The target is General secretion pathway protein N.

Target sequence: MALEITHPWLQGPLRARVGWRGLSLPAQSLRVPASVLPALGAPWNTLAPEGMLESSWQALRLGGPLPTGPIADLRWRNAGTALTSVAPVGTYLLRVQGTGKPGAALALSTESGVLAVSGQGNVTARGVNFEGQATFAASATDAQRAALDGLMSTLGRRSNDTVLFGTGK

Starting binder: SSPAYIEKIIELVKARDNGDPEAAKEAYEEISKMKGPKRLNIKSDKYMPALIILFIKYIFNPDKRDEILDEILKILIKAQ

Here is the predicted structure of the unmutated complex.
Amino acid sequence: MALEITHPWLQGPLRARVGWRGLSLPAQSLRVPASVLPALGAPWNTLAPEGMLESSWQALRLGGPLPTGPIADLRWRNAGTALTSVAPVGTYLLRVQGTGKPGAALALSTESGVLAVSGQGNVTARGVNFEGQATFAASATDAQRAALDGLMSTLGRRSNDTVLFGTGK
Amino acid sequence: SSPAYIEKIIELVKARDNGDPEAAKEAYEEISKMKGPKRLNIKSDKYMPALIILFIKYIFNPDKRDEILDEILKILIKAQ
């Protein structure tokens, strides 16, 4: 059974198919306000996220195994939060890759901004295991560093200009 | 036409919820015989944000993927 889903956030109509084994999605892209993230719960519901989420994904069958290799990109463009007056803080990219198992590998990187964020992890049946760090970019001014100080202290375990964050921190 | 089509999609979702692949296949085969694809125009309302959140949750929760897929299908029915 074919469905055609249209919405201003989709880059063109999404032609999905409903089958007895699941939902087939073609490769597609979307752009959505980051203000949808609080519905995921903590910590997103306390951050008041700002900016745009952009995502592109490979053809997928929900209800089947994830493909090996690249699955999706999740970009947080012009990211912001109520925890700082710095706007934007940066633009960040999460790459999601299939591992040939039910889980996925995660890689977080910075495309631009005054806060350099990176990390890696994996998704398993037991949950998400992720380790990352945040530090001031060389381009960050003293005023921006001061305005980001509170956010840095909230993100995780801080040592000077670097914060370590993640699951189990 | 529309009620019968939605009723078969509900049967598909129920068969998946019950872990009954043969009932799900049977419901799909009946849906496939019905005329015309359904067009879902999901505007800026609660349905599109909910679908996006469920898609994110689907990727990050391998142990709950069947449950989350069933929620996605239920919302697609509600968005008719």
């Amino acid at each position: 059974m074919a469905l055609e889903i249209t919405h201003p956030w989709l880059q063109g109509p999404l032609r999905a198919r409903v089958g007895w084994r699941g939902l087939s999605l073609p490769a597609q892209s979307l752009r959505v306000p980051a203000s949808v993230l609080p519905a995921l719960g903590a910590p997103w519901n306390t951050l008041a996220p700002e900016g745009m989420l952009e995502s592109s994904w490979q053809a997928l069958r929900l209800g089947g195994p994830l493909p090996t290799g690249p699955i999706a990109d999740l970009r947080w463009r012009n990211a912001g939060t109520a925890l700082t007056s710095v706007a934007p803080v940066g633009t960040y990219l999460l790459r999601v890759q299939g591992t040939g198992k039910p889980g996925a590998a995660l890689a977080l990187s910075t495309e631009s901004g005054v806060l350099a964020v990176s990390g890696q992890g994996n998704v398993t049946a037991r949950g998400v295991n992720f380790e990352g760090q945040a530090t001031f970019a060389a381009s960050a001014t003293d005023a921006q560093r001061a305005a980001l100080d509170g956010l840095m202290s909230t993100l995780g375990r801080r040592s000077n200009d670097t914060v370590l964050f993640g699951t189990g921190k | 036409s529309s009620p019968a089509y939605i009723e078969k999609i509900i049967e598909l979702v129920k068969a998946r919820d019950n872990g009954d692949p043969e009932a799900a296949k049977e419901a799909y085969e009946e849906i496939s015989k019905m005329k015309g694809p359904k067009r879902l125009n999901i505007k800026s309302d609660k349905y599109m944000p909910a679908l996006i959140i469920l898609f994110i949750k689907y990727i990050f929760n391998p142990d709950k993927r069947d449950e989350i897929l069933d929620e996605i299908l239920k919302i697609l029915i509600k968005a008719q």

All structures and binding changes here are computed by a model rather than measured.

Problem 1. The binder's Arg39 forms a salt bridge with target Glu4, and its Leu69 rests on target Leu62. Where does the Arg39Asn, Leu69Trp mutant stand against the parent sequence?

Solution. Behind in predicted binding, so it is dropped. Asn39 only grazes target Glu4, Trp69 meets target Leu23, and binder Phe55 loses target Leu25 and Leu62. Either the missing charge pair or the disturbed packing could be responsible.

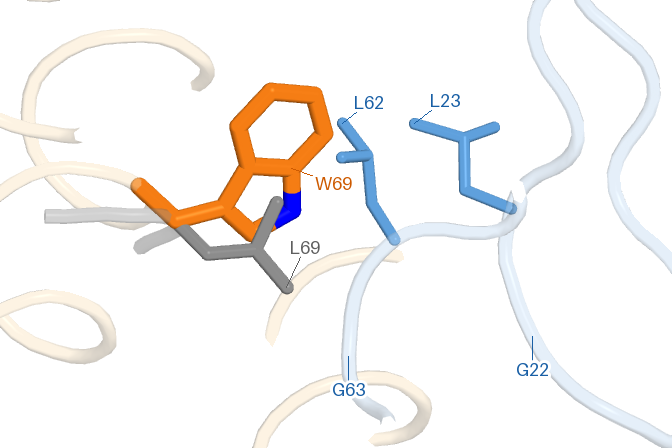
Leu69Trp by target Leu23 and Leu62, with the old side chain gray, the new orange and target residues blue. In every panel, a dashed line is a polar contact in that particular model; the discussion ignores those that don't recur across predictions.

Problem 2. Binder Asn41 and the Ile42 backbone hydrogen-bond to target Thr6, and Ile42 touches target Ile5. Is Asn41Glu with Ile42Leu enhancing, neutral or detrimental?

Solution. Neutral for predicted affinity; the parent stays. Glu41 sits near the like-charged target Glu4, while Leu42 keeps target Ile5 and bonds to Glu4's backbone. Backbone pairing may offset the repulsion.

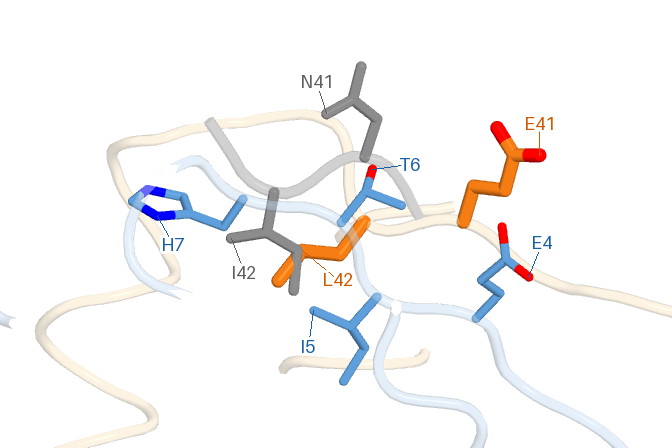
Asn41Glu and Ile42Leu along target Glu4 to His7.

Problem 3. Binder Leu40 touches target Leu3 and pairs backbones with Glu4; binder Ile72 skims target Leu23 and Leu62. Would Leu40Ile and Ile72Thr make the complex more or less stable?

Solution. Less stable, the model predicts, so neither is kept. Ile40 holds its contacts and adds a backbone bond to target Thr6, while Thr72 skims only Leu23. These contacts hardly explain the loss.

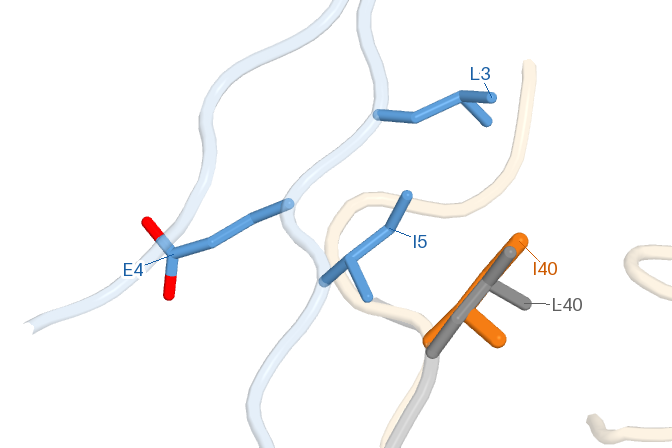
Leu40Ile beside target Leu3, Glu4 and Ile5.

Problem 4. Binder Ala24 brushes target Trp20, and binder Ile53 lies against target Ala39 and Leu40. Where does the Ala24Ser, Ile53Ser mutant stand?

Solution. Level in modelled binding with the parent sequence, which stays. Ser24 settles against target Trp20 while the small Ser53 nearly loses its partners, so gain and loss may cancel.

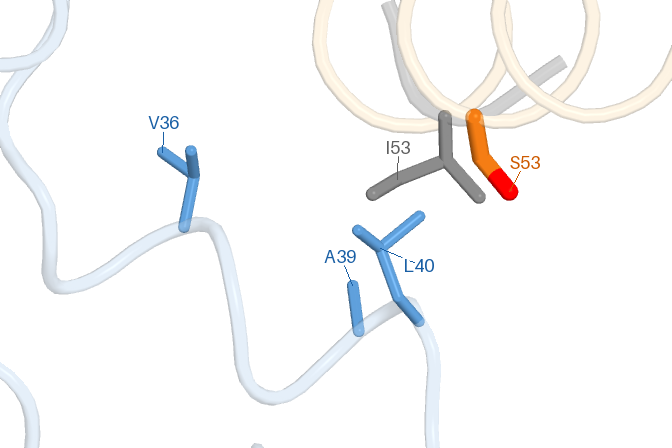
Ile53Ser near target Val36, Ala39 and Leu40.

Problem 5. In the binder, Pro37 has no lasting contact, Arg39 pairs with target Glu4, and Leu76 grazes target Leu3, Ile5 and Leu23. How would you classify Pro37Gln, Arg39Ile and Leu76Arg together?

Solution. Detrimental to predicted affinity, and discarded. The model cannot place this mutant reliably. Arginine's charge beside hydrophobic target residues is one possible cause.

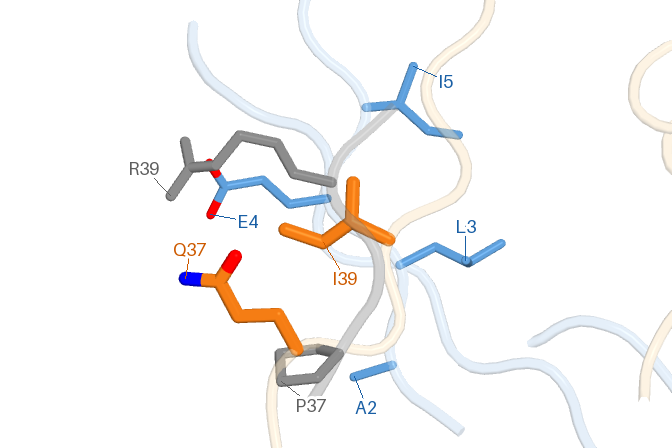
Pro37Gln and Arg39Ile, overlaid on the parent's pose, by target Ala2 to Ile5.

Problem 6. The binder's Lys25 leans on target Trp20, and its Ile56 on target Leu40. How would Lys25Arg and Ile56Leu affect the complex's stability?

Solution. It is predicted to be about equally stable, and the parent stays. Leu56 keeps target Leu40, while Arg25 loosens from Trp20. Both swaps preserve side-chain character, probably limiting their effect.

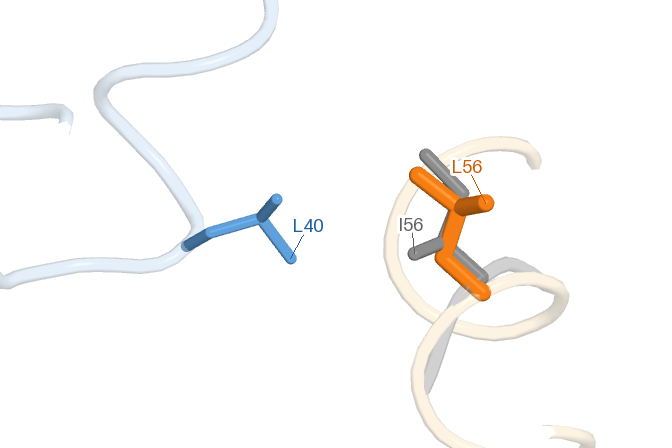
Ile56Leu beside target Leu40.

Problem 7. Binder Lys25 touches target Trp20, Ile53 target Ala39 and Leu40, and Leu69 target Leu62. Where do Lys25Leu, Ile53Tyr and Leu69Ile leave the binder?

Solution. Behind in computed binding, so they are dropped. Most contacts survive, but Tyr53 lacks target Ala39 and binder Ile52 loses target Val32. The bulky ring may fit poorly, though no swap is isolated.

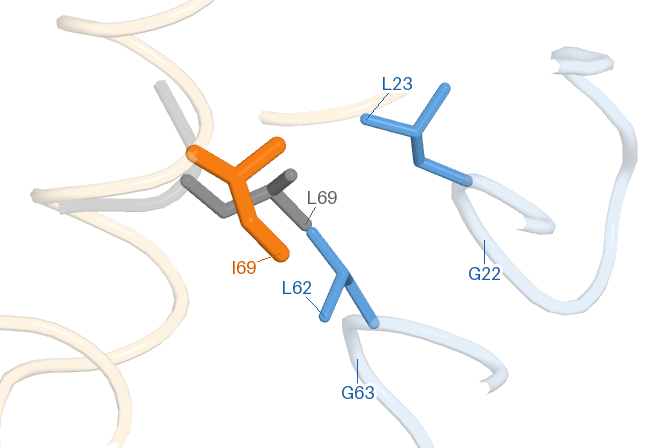
Leu69Ile near target Leu23 and Leu62.

Problem 8. Binder Arg65, in helix 4, touches target Leu66 and hydrogen-bonds to the Pro102 backbone; binder Gln80 has no steady partner. Is Arg65Phe with Gln80Trp enhancing, neutral or detrimental?

Solution. Detrimental by prediction; the parent stays. Phe65 moves to target Gly22, Leu23, Leu62 and Gly63, and Trp80 finds no partner. Phenylalanine cannot replace arginine's hydrogen bond, which may have anchored this region.

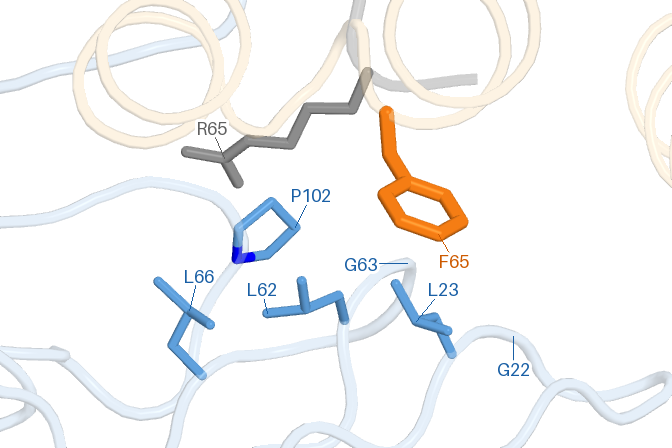
Arg65Phe among target Leu23, Leu62, Leu66 and Pro102.

Problem 9. Binder Leu40 covers target Leu3, Ile59 skims target Leu66, Val96 and Val123, and Pro62 and Arg65 both engage target Pro102. Would Leu40Lys, Ile59Leu, Pro62Leu and Arg65Leu give a more or less stable complex?

Solution. Far less stable in the model, and discarded. No dependable binding arrangement emerges. A charge against target Leu3, a lost loop proline and a lost hydrogen bond are all plausible causes.

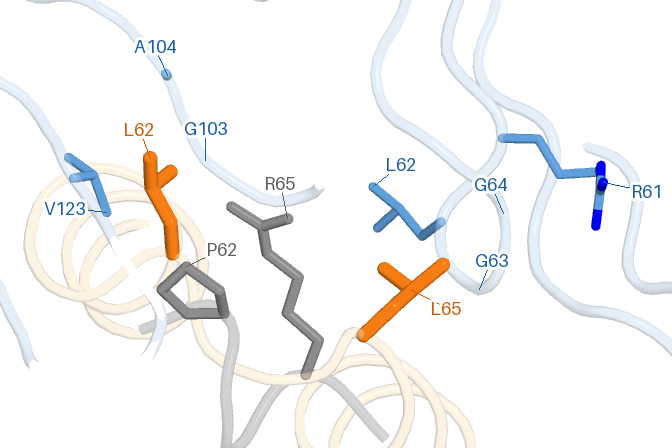
Pro62Leu and Arg65Leu, overlaid on the parent's pose, near target Leu62, Gly103 and Val123.

Problem 10. Binder Lys57 rests on target Leu40, and Leu69 on target Leu62. Where does the Lys57Arg, Leu69Tyr mutant stand?

Solution. Level in predicted binding, so the parent stays. Arg57 hydrogen-bonds to target Ala39's backbone; Tyr69 bonds to target Leu23's backbone and spreads over Gly22, Leu62 and Gly63. Why these additions bring no gain is unclear.

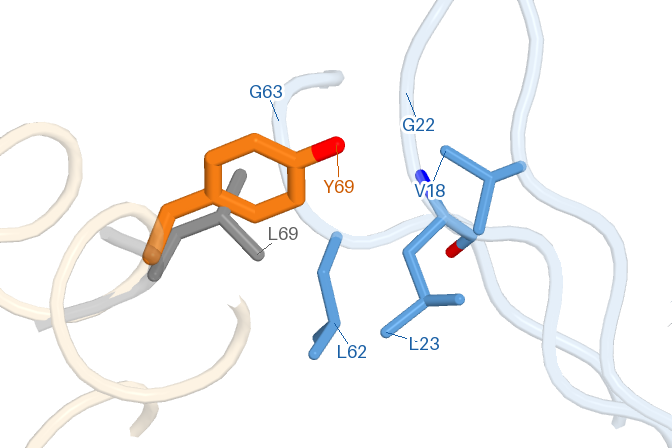
Leu69Tyr among target Val18, Leu23 and Leu62.

Problem 11. Binder Arg16 brushes target Trp20, Arg21 and Gly22, Arg39 pairs with target Glu4, and binder Pro37 and Tyr47 lack steady contacts. How would you classify Arg16Leu, Pro37Thr, Arg39Ser and Tyr47Asp together?

Solution. Enhancing for predicted affinity; this becomes the parent sequence. The binder shifts: Leu16 meets target Arg21 and Gly63, Thr37 meets target Ala2, Ser39 hydrogen-bonds to target Glu4, and Asp47 stays free. Removing a positive charge beside target Arg21 may help, and the salt bridge appears replaceable.

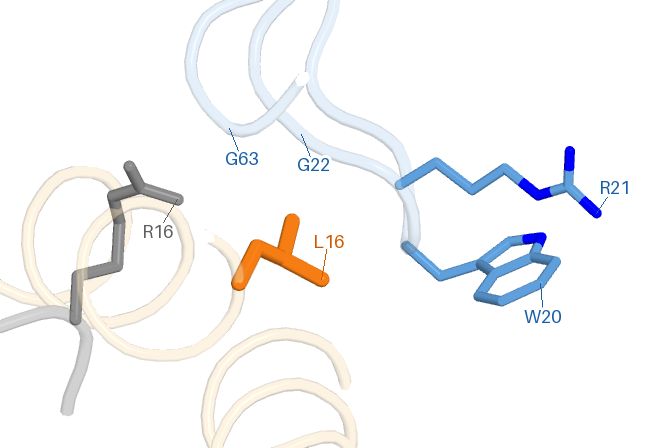
Arg16Leu near target Trp20, Arg21 and Gly63, with the earlier binder overlaid on the mutant's pose.

Problem 12. Binder Tyr5 hydrogen-bonds to target Ala2's backbone, Lys38 pairs backbones with target Ala2 and Glu4, and Ile42 with target Thr6. Would Tyr5Phe, Lys38Glu and Ile42Met stabilize or destabilize the complex?

Solution. It is predicted to be less stable, so they are dropped. Backbone pairing survives, but the binder shifts and its Ile9, Val13 and Leu16 lose contacts. Phe5 touches target Met1 and Leu3 but lacks the hydroxyl that perhaps helped position helix 1.

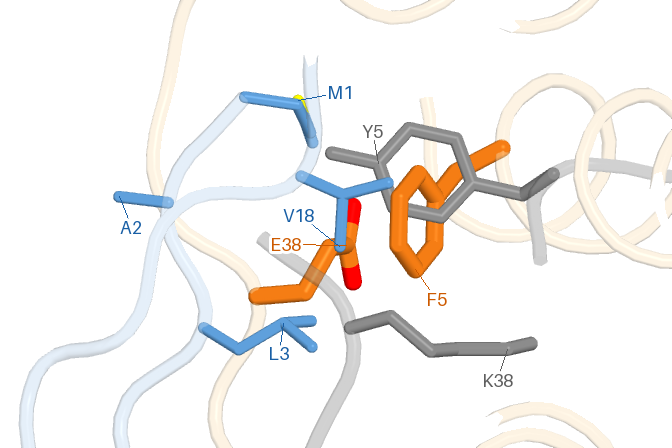
Tyr5Phe and Lys38Glu by target Met1, Ala2 and Leu3.

Problem 13. Binder Leu16 contacts target Arg21 and Gly63, and binder Tyr28 lies across target Met1, Val18, Gly19 and Trp20. Where does the Leu16Asp, Tyr28Val mutant stand?

Solution. Far behind in modelled binding; the parent stays. The pose changes, Asp16 has no lasting contact and Val28 merely grazes target Trp20. Losing both packing surfaces probably unseats this side of the binder.

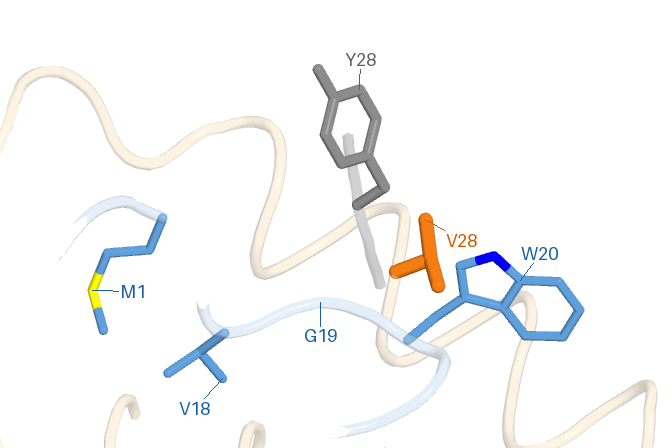
Tyr28Val by target Met1, Val18, Gly19 and Trp20.

Problem 14. Binder Ser2 has no steady partner, while Leu40 covers target Leu3 and pairs backbones with Glu4 and Thr6. Is Ser2Arg with Leu40Ile enhancing, neutral or detrimental?

Solution. Enhancing by prediction, and both are kept. Arg2 stays free and Ile40 keeps the same partners, so the contacts explain little. Isoleucine suits strands, but the same swap lost alongside Ile72Thr, suggesting that context matters.

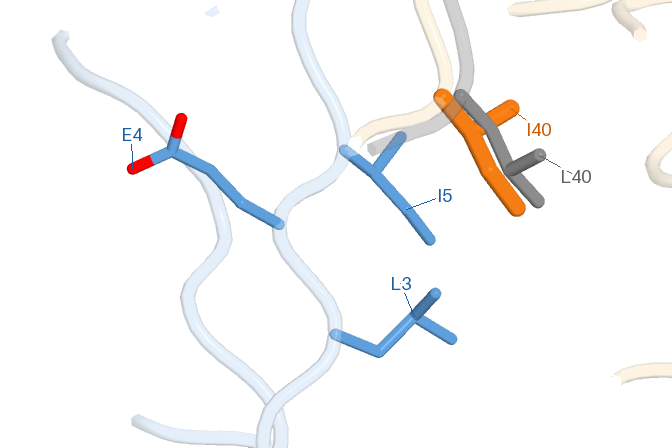
Leu40Ile against target Leu3, Glu4 and Ile5.

Problem 15. Binder Lys38 touches target Met1 besides pairing backbones, and Pro49, in helix 3, touches target Trp9. Would Lys38His and Pro49Leu make the complex more or less stable?

Solution. More stable in the model, and both carry forward. His38 keeps the backbone bonds, while Leu49 reaches target Val36 and Leu40 as well as Trp9. Leucine plausibly fills this hydrophobic patch better and suits a helix.

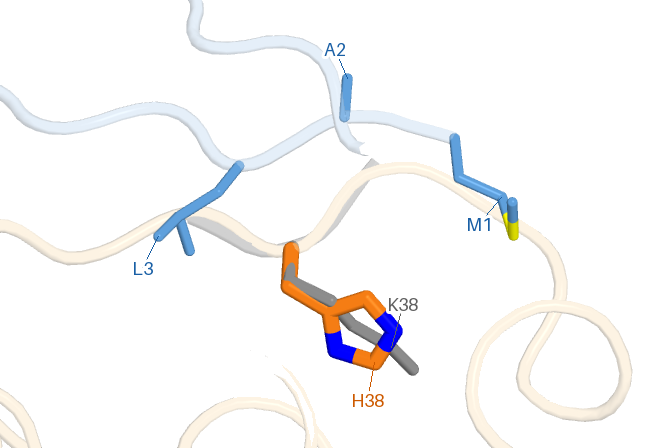
Lys38His beside target Met1, Ala2 and Leu3.

Problem 16. Binder Lys35 and Ile56 currently lack steady contacts, and binder Asn61 skims target Ala125. Where do Lys35Gly, Ile56Phe and Asn61Phe leave the binder?

Solution. Ahead in predicted binding, and all are kept. Phe61 lies on target Val123 and Val128, Phe56 grazes target Ser55 and Ala72, and Gly35 brushes target Met1. Binder Gly36 gains a backbone bond to target Ala2. Added hydrophobic burial and longer strand pairing may both contribute.

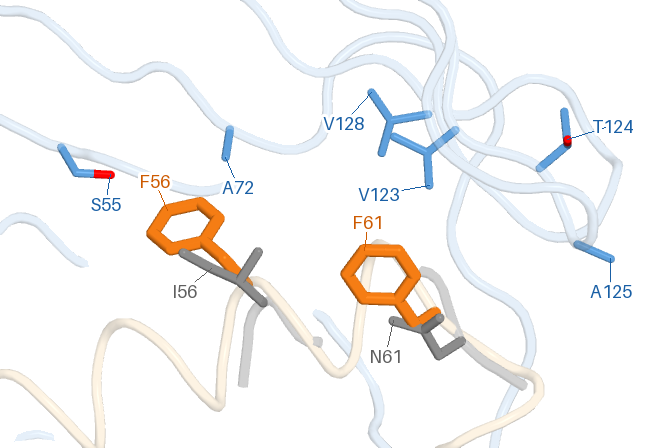
Ile56Phe and Asn61Phe near target Ser55, Ala72, Val123 and Val128.

Problem 17. Binder Tyr28 spans target Met1 and Val18 to Trp20, Ser39 bonds to target Glu4, Ile40 covers target Leu3, and Leu51 skims target Ile5. How would you classify Tyr28Phe, Ser39Lys, Ile40Tyr and Leu51Tyr together?

Solution. Strongly detrimental to predicted affinity, and discarded. Phe28 loses target Met1, Lys39 loses the hydrogen bond, and both new tyrosines press on target Ile5, possibly crowding the paired strands.

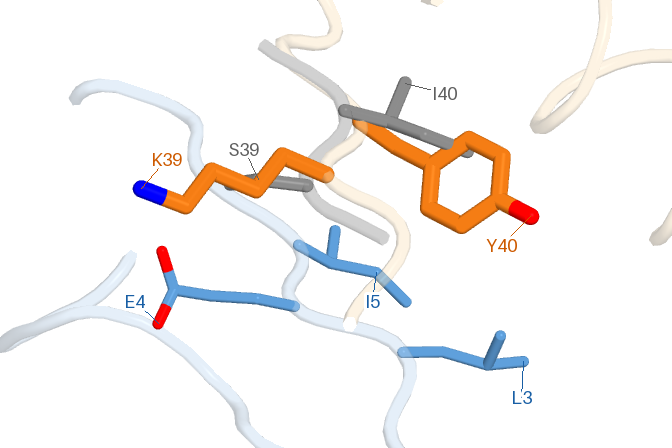
Ser39Lys and Ile40Tyr along target Leu3 to Ile5.

Problem 18. Binder Leu16 touches target Arg21 and Gly63, and binder Met48 nestles against target His7, Trp9 and Leu10. Would Leu16Ser and Met48Arg give a more or less stable complex?

Solution. Less stable by prediction; the parent stays. Ser16 bonds to target Arg21's backbone, but Arg48 trades target Leu10 for Pro8, and hydrogen bonds from binder Thr37, Asn41 and Asp45 disappear. The new polar contacts probably cannot repay these losses.

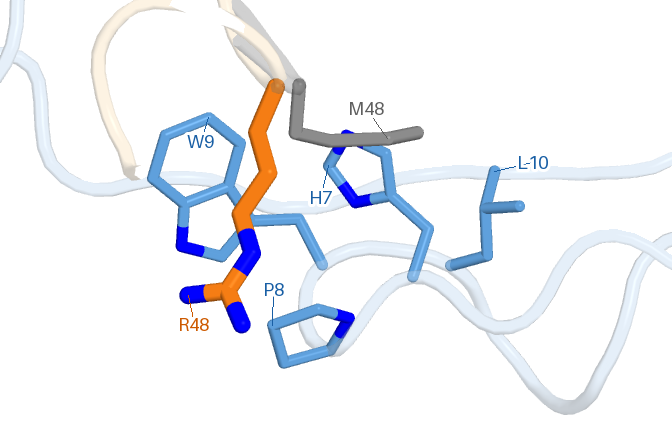
Met48Arg by target His7, Pro8, Trp9 and Leu10.

The best design is the mutant from Problem 16, predicted to bind far better than the start: SRPAYIEKIIELVKALDNGDPEAAKEAYEEISKMGGTHSINIKSDKDMLALIILFFKYIFFPDKRDEILDEILKILIKAQ

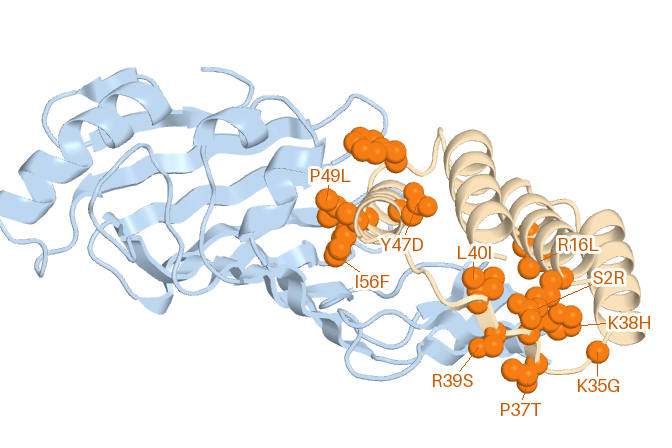
The final complex, target pale blue and binder pale orange, with side chains that differ from the start as orange spheres.

The predictions favor a binder whose residues 36 to 42 pair backbones with target Ala2, Glu4 and Thr6, with an aliphatic side chain at 40 over target Leu3. Around this strand they favor hydrophobic packing: binder Leu16 by target Arg21, Tyr28 across target Val18 to Trp20, Met48 and Leu49 around target Trp9, and Phe61 on target Val123 and Val128. Hydroxyls at binder positions 5 and 39 supply hydrogen bonds.

Because the swaps come in groups, individual preferences remain inferences. The predictions disfavor mutants that put charge at binder positions 40, 48 or 76, shrink Tyr28, make position 16 small and polar, make Arg65 hydrophobic, or crowd target Ile5 with aromatic rings.